# Nanobody variants against a DUF3168 domain-containing protein

The target is a DUF3168 domain-containing protein.

Target sequence: MDEVFWALLSGSSAVQSLVGERIFWGIAPQSAGLPYLVLNIISATDNPHMQGAGGFFQYRVQVDSYGADRSAARTLSRAVRGEINGTRAGEIRLILFDAEREIFESGADGRPFRISQDYIVTWRPDHG

Starting nanobody, numbered sequentially along the chain like the target: EVQLVESGGGLVQAGGSLRLSCVASGITLSNRKTAWYRQPPGNERDWVATIDDDGTTYADSVKGRFTVSRDNAKNTLYLQMNSLEPEDTATYYCWDQPAAIWGQGTLVTVSS

The two are predicted to dock like this:
């Protein structure tokens, strides 16, 4: 799931025009230039059927858009949502935007502006 | 069944050139978003280049040296790699976004 999710963003011209190769799982390098994306799997739920393993996985994936100012972070967050919301790709059956939070850590640590988005990813490895 | 098969990798000296091929079966590559990625030894997979109906895009590290193209009659995606550097050493993968499928990869080794 994570490789496919990353490939949807990294292969997007809209996202690439803003962040280039700056799409990171877990944590961005300290030297990373702005803007950039950080991806995290917050939860995963296996949901098997009572009559067999024909169930599906649901992932909550957090996509953090970091910008030098609020407008840059918002532009990036909108590009991400425009690319992946409602998207289907192979075993990713559907990606749906769930929630968004603005996180301002201005001040002492010099942290960039961050907009966090949660996406629910329905994953089914075989639809047979 | 959808399959992507990469070929054309090998050992090449720095400054050299290689052309990678990705032959698709089970899908028709025309009008699809398809891409090249690479995985350096001991590192994560990195995006290299994308081709779709709107054109081509490249990672900054390969701009001006690599060219992605597609031959629809042969159902084949190409990556022309020029001015190769040791940092280009990686397993190169073909990617089809609509099917979300990878090829098996082809190893490129660039010696100094």
């Amino acid at each position: 799931m994570d490789e496919v999710f990353w490939a949807l963003l990294s292969g997007s011209s809209a996202v690439q025009s803003l962040v280039g190769e700056r799409i990171f799982w877990g944590i961005a390098p300290q030297s990373a230039g702005l803007p950039y994306l950080v991806l995290n799997i917050i939860s995963a739920t296996d949901n098997p059927h009572m009559q067999g393993a024909g169930g599906f996985f649901q992932y909550r994936v957090q996509v953090d858009s970091y910008g030098a100012d609020r407008s840059a972070a918002r532009t990036l967050s909108r590009a991400v949502r425009g690319e992946i919301n409602g998207t289907r790709a192979g075993e990713i059956r559907l990606i749906l935007f769930d929630a968004e939070r603005e996180i301002f850590e201005s001040g002492a640590d010099g942290r960039p502006f961050r907009i966090s988005q949660d996406y629910i990813v329905t994953w089914r490895p075989d639809h047979g | 069944e959808v399959q992507l098969v990469e070929s054309g990798g090998g050992l090449v000296q720095a400054g050299g050139s290689l052309r990678l091929s990705c032959v698709a079966s089970g899908i028709t590559l025309s009008n699809r978003k398809t891409a090249w990625y690479r995985q350096p030894p001991g590192n994560e997979r990195d995006w290299v280049a994308t081709i779709d109906d709107d054109g081509t895009t490249y990672a900054d590290s390969v701009k001006g040296r690599f060219t992605v193209s597609r031959d629809n009659a042969k159902n084949t995606l190409y990556l022309q790699m020029n001015s190769l550097e040791p940092e280009d050493t990686a397993t190169y993968y073909c990617w089809d976004q609509p099917a979300a499928i990878w090829g098996q990869g082809t190893l490129v080794t660039v010696s100094s």

All structures and binding outcomes here are computed by a model rather than measured.

## Variant 1: Q97L and A99E

Q: The starting nanobody is our template, the design against which a variant is compared. What happens when its CDR3 takes Q97L and A99E?

A: The pair is predicted to impair binding severely. In the template, Q97 packs against target L8, while A99 only grazes target G90. Leucine removes a polar amide and glutamate adds a charge, but the variant has no reliable pose, so we cannot tell which matters more. We keep the template.

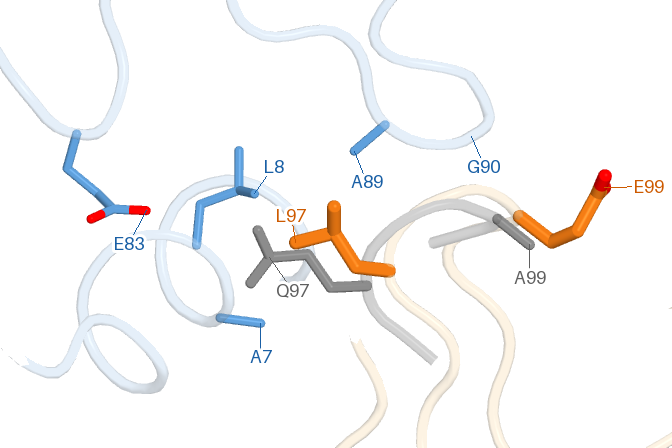
Q97L and A99E near target A7, L8, E83, A89 and G90, with old side chains in gray, new ones in orange and target residues in blue. In every panel, a dashed line is a polar contact in that particular model; some don't hold up in repeat predictions, and the text doesn't count them.

## Variant 2: K33N and P98F

Q: How does K33N in CDR1 fare alongside P98F in CDR3?

A: Together they are predicted to impair binding greatly. The template's K33 forms a salt bridge with target E83, and its P98 makes a backbone-to-backbone hydrogen bond with target G90. Asparagine is short and neutral and cannot keep the bridge, while phenylalanine trades proline's rigidity for bulk. Either could explain why the model no longer places the binder with confidence.

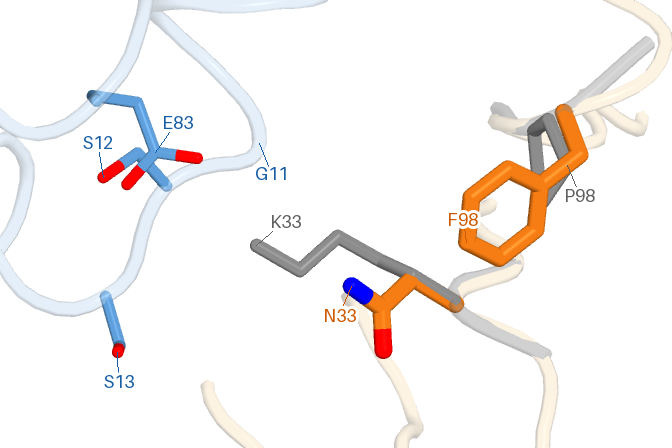
K33N and P98F laid onto the template's pose, with target G11, S12, S13 and E83.

## Variant 3: P98H and A100I

Q: What if CDR3 receives P98H and A100I instead?

A: Again, the substitutions are predicted to impair binding sharply. The small methyl group of binder A100 rests against target V4 and A89, close to the backbone link between P98 and target G90. A branched isoleucine may crowd that spot, or histidine may reshape the loop. With no dependable pose, both remain guesses, and the template stays.

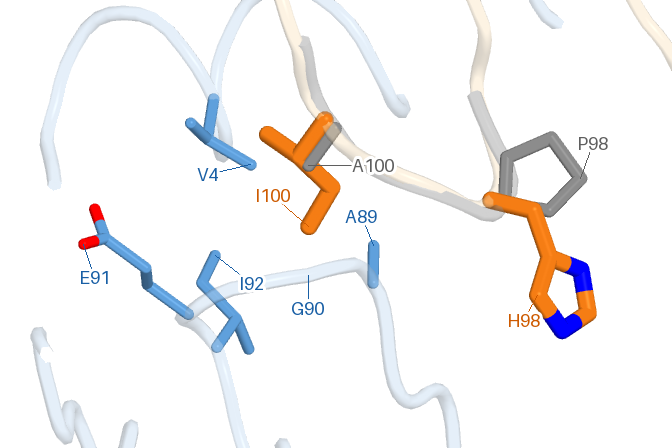
P98H and A100I laid onto the template's pose, with target V4, A89, G90, E91 and I92.

## Variant 4: K33R

Q: What does K33R do on its own?

A: It is predicted to leave binding essentially unchanged. Arginine forms a salt bridge with target E83, just as lysine does. Both side chains are long and positive, which suggests that either can serve this acidic partner. With nothing gained, the template keeps K33.

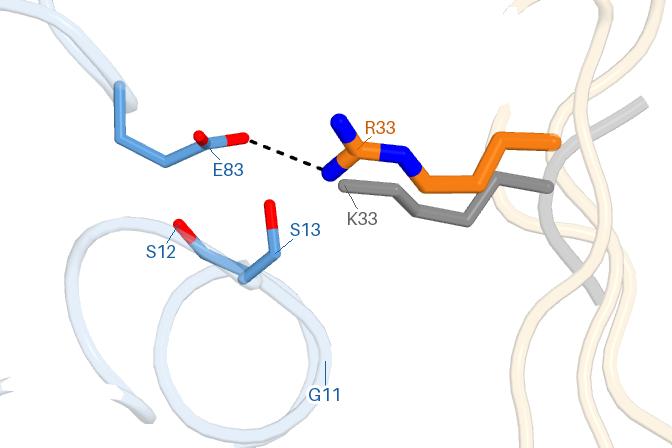
K33R with target G11, S12, S13 and E83.

## Variant 5: A59M

Q: What follows from A59M in CDR2?

A: This substitution is predicted to improve binding. Alanine makes only glancing contact with target E21, and the longer methionine does no more. Elsewhere, binder W95 stops packing against target V4. The contacts do not explain the gain, but A59M is carried into the new template.

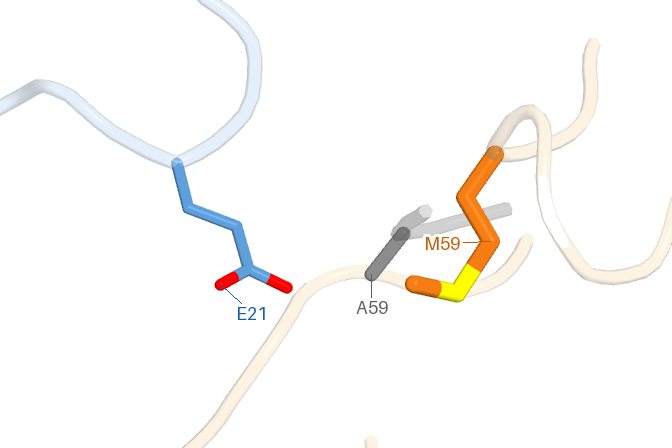
A59M beside target E21.

## Variant 6: P98W and A99S

Q: With M59 in place, how do the CDR3 substitutions P98W and A99S perform?

A: They are predicted to impair binding. W98 keeps the backbone hydrogen bond to target G90 and adds packing against target R88, while S99 brushes G90 as alanine does. An added contact therefore guarantees nothing. The cost may lie in the loop's preferred shape, which the contacts do not reveal, and neither substitution is kept.

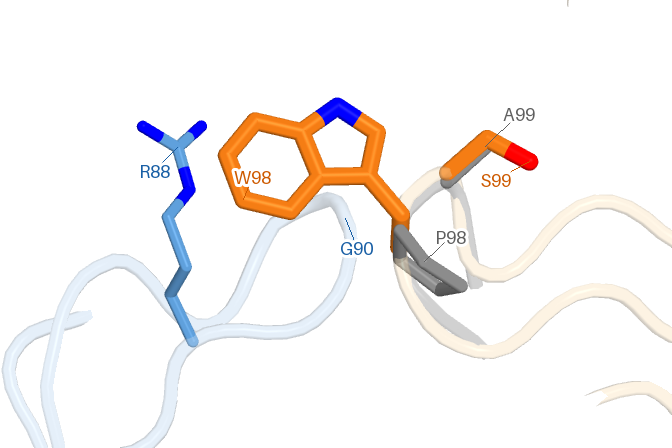
P98W and A99S with target R88 and G90.

## Variant 7: K33Q

Q: What is the effect of K33Q alone?

A: The change is predicted to impair binding drastically. Glutamine can form hydrogen bonds but has no charge to sustain lysine's salt bridge with target E83, and no convincing pose emerges. Since arginine is tolerated here, we can infer that this template depends on a positive partner for E83. K33 stays.

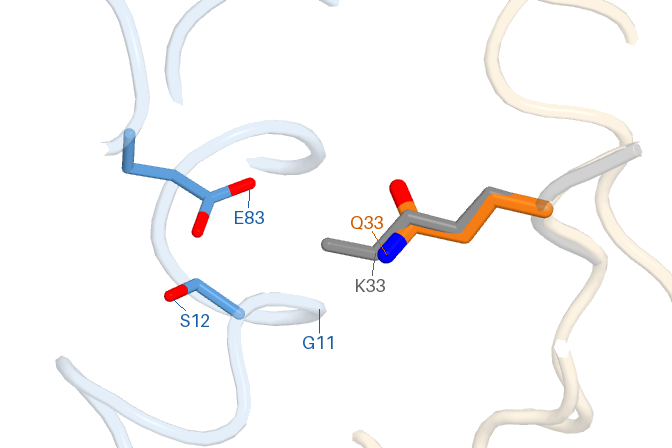
K33Q laid onto the template's pose, with target G11, S12 and E83.

## Variant 8: T50S and P98F

Q: Suppose T50S in CDR2 is combined with P98F in CDR3. What then?

A: This combination is predicted to impair binding heavily. In the template, T50 hydrogen-bonds to the backbone of target G11, and P98 to that of target G90. The variant's pose is too uncertain to show either contact. Serine retains a hydroxyl, and P98F also appears in variant 2, so suspicion falls on phenylalanine, although it is never tested alone. The template is unchanged.

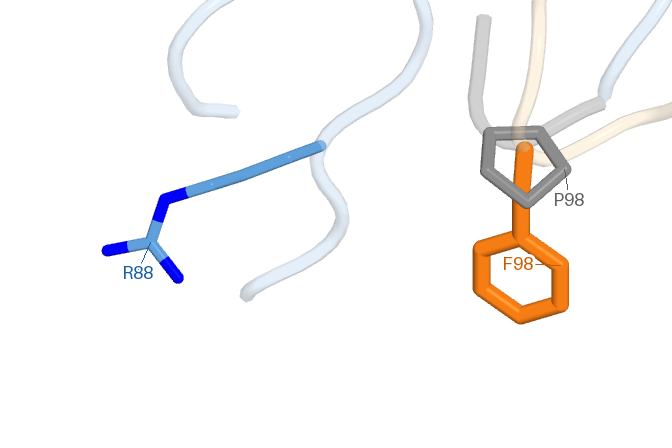
P98F near target R88.

## Variant 9: T50S and W95Y

Q: And if T50S is paired with W95Y in CDR3?

A: Predicted binding stays about the same. Y95 packs against target A7 as tryptophan does, suggesting that a smaller aromatic ring can cover this helical surface. S50 loses the hydrogen bond to target G11 and only skims that residue.

Elsewhere, binder K33 gains a hydrogen bond to the G11 backbone and binder W102 gains one to target E3, while binder A100 loses its packing on target A89. These shifts may offset one another. We retain T50 and W95.

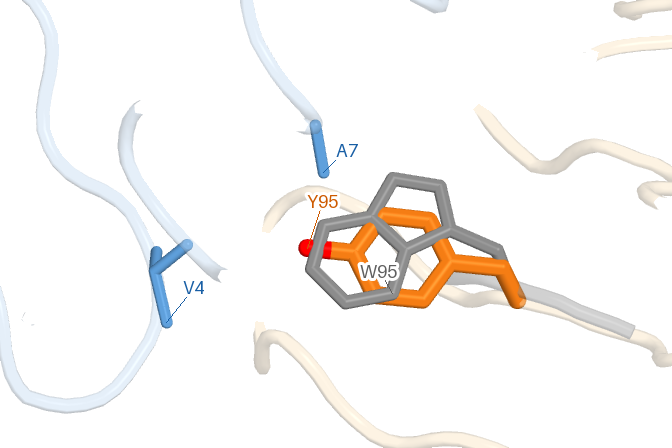
W95Y with target V4 and A7.

## Variant 10: T57Y and A100Y

Q: What comes of two tyrosines, T57Y in CDR2 and A100Y in CDR3?

A: They are predicted to impair binding markedly. The template's T57 lies against target S13, and its A100 against target V4 and A89. Both are compact residues, and a large ring at either site may keep the surfaces apart. The model finds no trustworthy pose to settle the matter, and the pair is dropped.

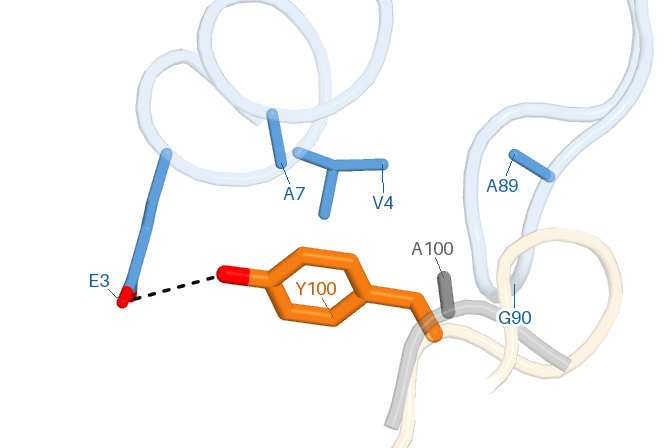
A100Y with target E3, V4, A7, A89 and G90.

## Variant 11: P98I and A99E

Q: How does CDR3 respond to P98I with A99E?

A: The two are predicted to impair binding. I98 preserves the backbone hydrogen bond to target G90, and E99 touches G90 as lightly as alanine does. Loss of proline's constraint or the added negative charge could be responsible, but the contacts offer no explanation. The template stands.

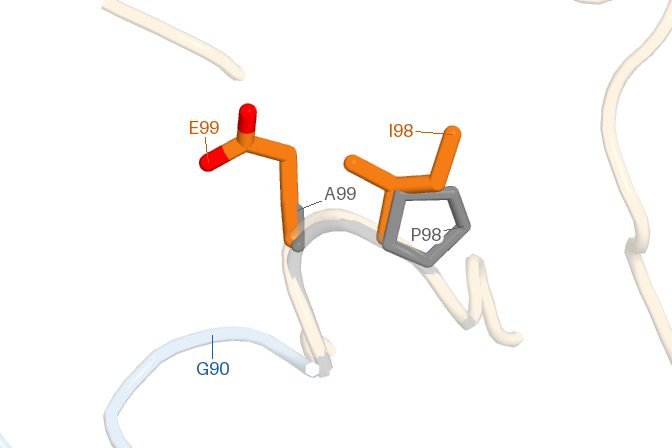
P98I and A99E beside target G90.

## Variant 12: Q97R and P98K

Q: What about two positive residues in CDR3, Q97R and P98K?

A: This pair is predicted to improve binding. R97 still packs against target L8, and now forms a salt bridge with target E83 and hydrogen bonds to the E83 backbone and to target T87. K98 keeps the backbone link to target G90. Elsewhere in the binder, T57 gains a hydrogen bond to target S13, W102 packs against target A7, and W47 loses its packing on target G11.

Arginine suits this site because its hydrocarbon stem can lie against leucine while its charged tip reaches polar partners. That makes it the likelier contributor, though the two substitutions are not separated. Both join M59 in the template.

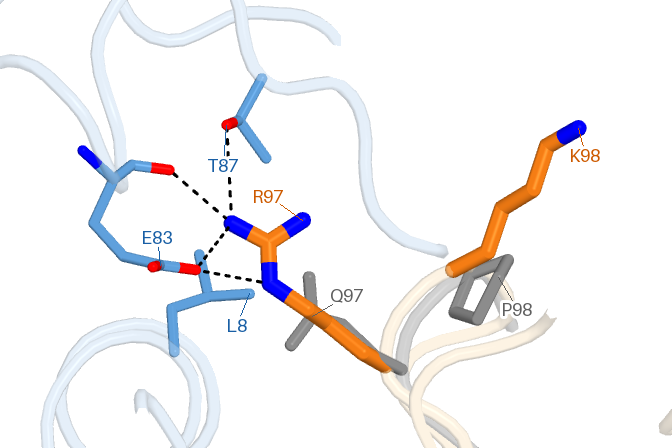
Q97R and P98K with target L8, E83 and T87.

## Variant 13: W95I and R97Y

Q: Where do W95I and R97Y, both in CDR3, take this template?

A: They are predicted to impair binding profoundly. Isoleucine removes the aromatic face that covers target A7. Tyrosine might still pack against target L8, but cannot replace arginine's salt bridge to target E83. Both losses are plausible reasons for the lack of a credible pose, and we keep W95 and R97.

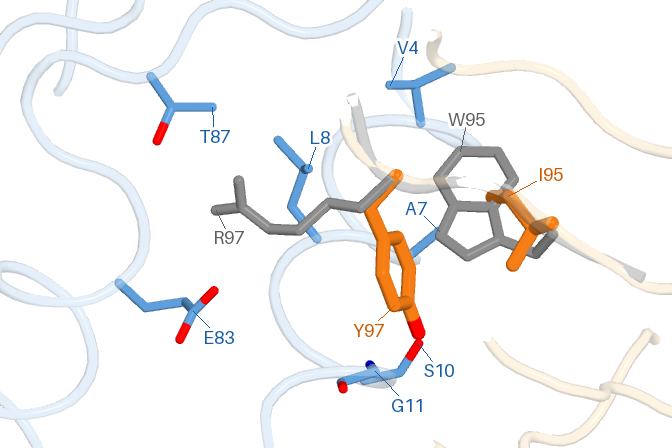
W95I and R97Y laid onto the template's pose, with target V4, A7, L8, S10, G11, E83 and T87.

## Variant 14: K33N and A100P

Q: What results from K33N in CDR1 with A100P in CDR3?

A: The variant is predicted to impair binding severely. Asparagine gives up the K33 salt bridge to target E83, although binder R97 remains available to that residue. Proline restricts the backbone where A100 nestles against target V4 and A89, and may distort the loop. No firm pose is available to distinguish these effects, and neither substitution is adopted.

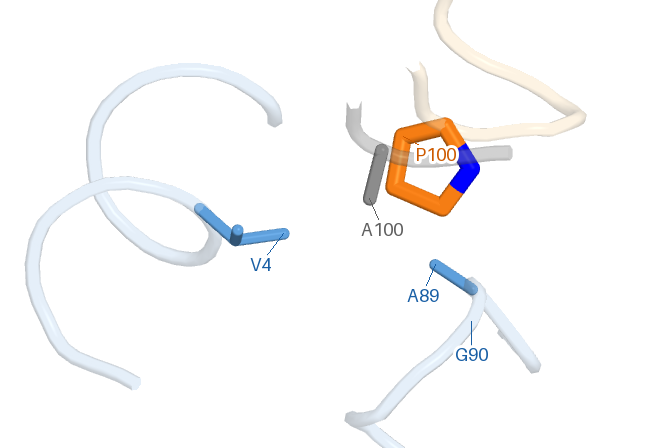
A100P with target V4, A89 and G90.

## Variant 15: T57K and A100S

Q: How do T57K in CDR2 and A100S in CDR3 affect the complex?

A: They are predicted to impair binding strongly. K57 still packs against target S13 but loses threonine's hydrogen bond to it. S100 holds on to target A89 but loses target V4, and binder W102 no longer packs against target A7. A hydroxyl may suit this nonpolar patch less well than alanine's methyl, though the change at 57 could matter as much. The template remains.

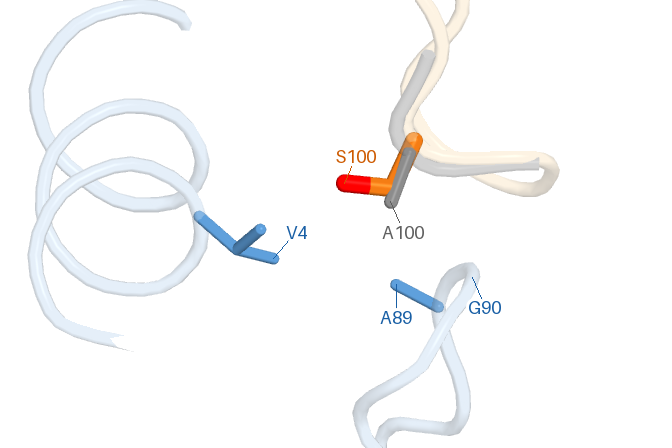
A100S with target V4, A89 and G90.

## Variant 16: R97H and A100S

Q: What if A100S is accompanied by R97H?

A: These substitutions are also predicted to impair binding greatly, and the pose becomes uncertain. Histidine is shorter than arginine and mostly neutral, so it is unlikely to reproduce the bonds to target E83 and T87. Serine again puts a polar group beside target V4 and A89. Both variants containing it fare badly, but each has another plausible cause. We keep R97 and A100.

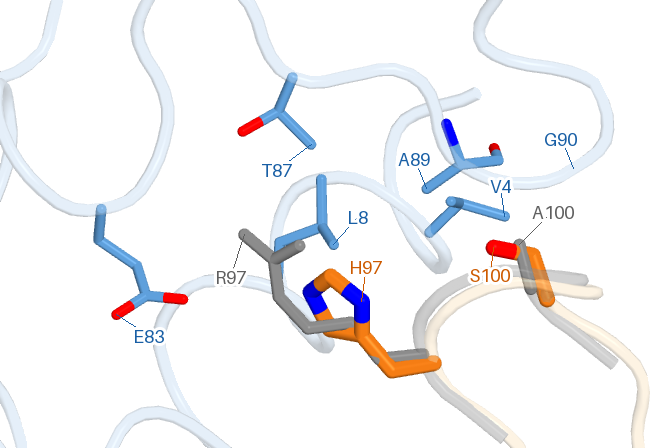
R97H and A100S with target V4, L8, E83, T87, A89 and G90.

## Variant 17: K33Q and K98N

Q: What happens with K33Q in CDR1 and K98N in CDR3?

A: The combination is predicted to improve binding. Q33 gives up the salt bridge to target E83. Instead, it hydrogen-bonds to the backbone of target A7, L8 and G11, and packs against L8, G11 and S12. N98 loses the backbone bond to target G90 and only grazes A89 and G90.

Binder D52 gains a hydrogen bond to target S13 as binder T57 loses its own. The salt bridge from binder R45 to target E3 also disappears, as does the packing of binder A100 on target V4.

Compare variant 7, where K33Q alone is predicted to impair binding drastically. The likely difference is that R97 now supplies a positive partner for E83, freeing position 33 to engage the target's backbone with an amide. K98N may contribute too, and both substitutions enter the template.

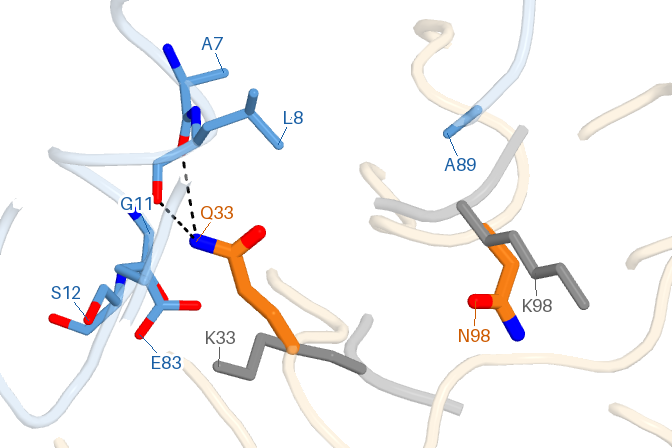
K33Q and K98N with target A7, L8, G11, S12, E83 and A89.

## Variant 18: T50A

Q: What does T50A in CDR2 do by itself?

A: It is predicted to impair binding sharply. Alanine lacks the hydroxyl that bonds to the backbone of target G11, and makes no lasting contact with the target. Binder Y37 loses its packing on target A7, W47 its packing on target S10, and D52 its hydrogen bond to target S13. Binder R32 gains a salt bridge and Q33 a hydrogen bond to target E83, but these do not compensate.

T50 appears to help seat the surrounding interface. Serine loses the same bond in variant 9 at no overall cost, but there it stays near G11 and binder K33 bonds to that backbone. We keep T50.

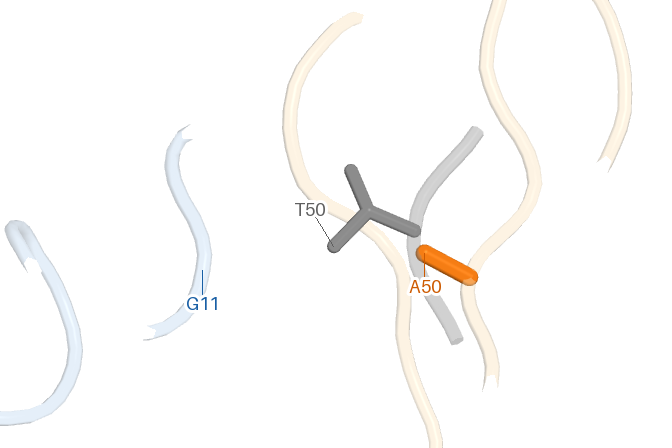
T50A beside target G11.

## The final design and what the target favors

The best design is variant 17, which differs from the start by K33Q, A59M, Q97R and P98N. It is predicted to improve binding greatly over the starting nanobody, and its interface is modelled with confidence.

Final sequence: EVQLVESGGGLVQAGGSLRLSCVASGITLSNRQTAWYRQPPGNERDWVATIDDDGTTYMDSVKGRFTVSRDNAKNTLYLQMNSLEPEDTATYYCWDRNAAIWGQGTLVTVSS

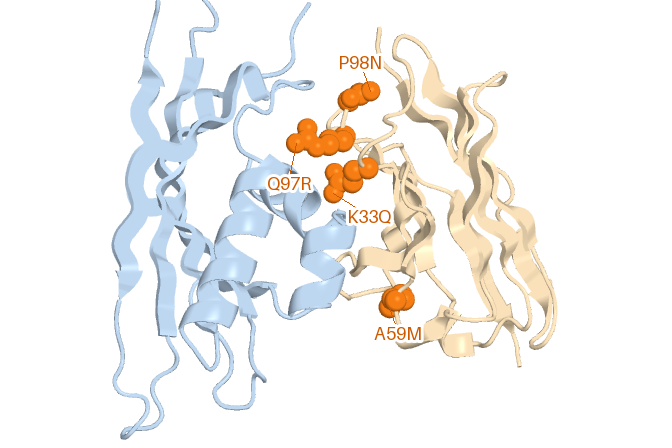
The final complex, with the target in pale blue, the binder in pale orange and the side chains that differ from the start as orange spheres.

The predictions favor aromatic cover for the target's N-terminal helical surface. Binder Y37 packs on W6 and A7 and hydrogen-bonds to S10 and the backbone of A7 and G11. Binder W47 packs on S10 and Q16, W95 on V4, A7 and L8, and W102 on A7. Tyrosine at 95 is tolerated alongside T50S.

They also favor a long, positive partner for target E83. Arginine at binder 97 provides one while reaching target L8 and T87. With it present, glutamine at 33 can bond to the backbone of target A7, L8 and G11; without it, lysine or arginine at 33 is preferred. Compact polar side chains complete this region, with binder T50 at target G11 and binder D52 and T57 at target S13. Methionine is favored over alanine at binder 59, for reasons the contacts leave open.

The predictions argue against leaving target E83 without a positive partner and against alanine at binder 50. They also favor keeping binder A100 beside target A89 and avoiding bulky or hydrophobic replacements at binder 98, although the evidence for these two positions comes entirely from paired substitutions.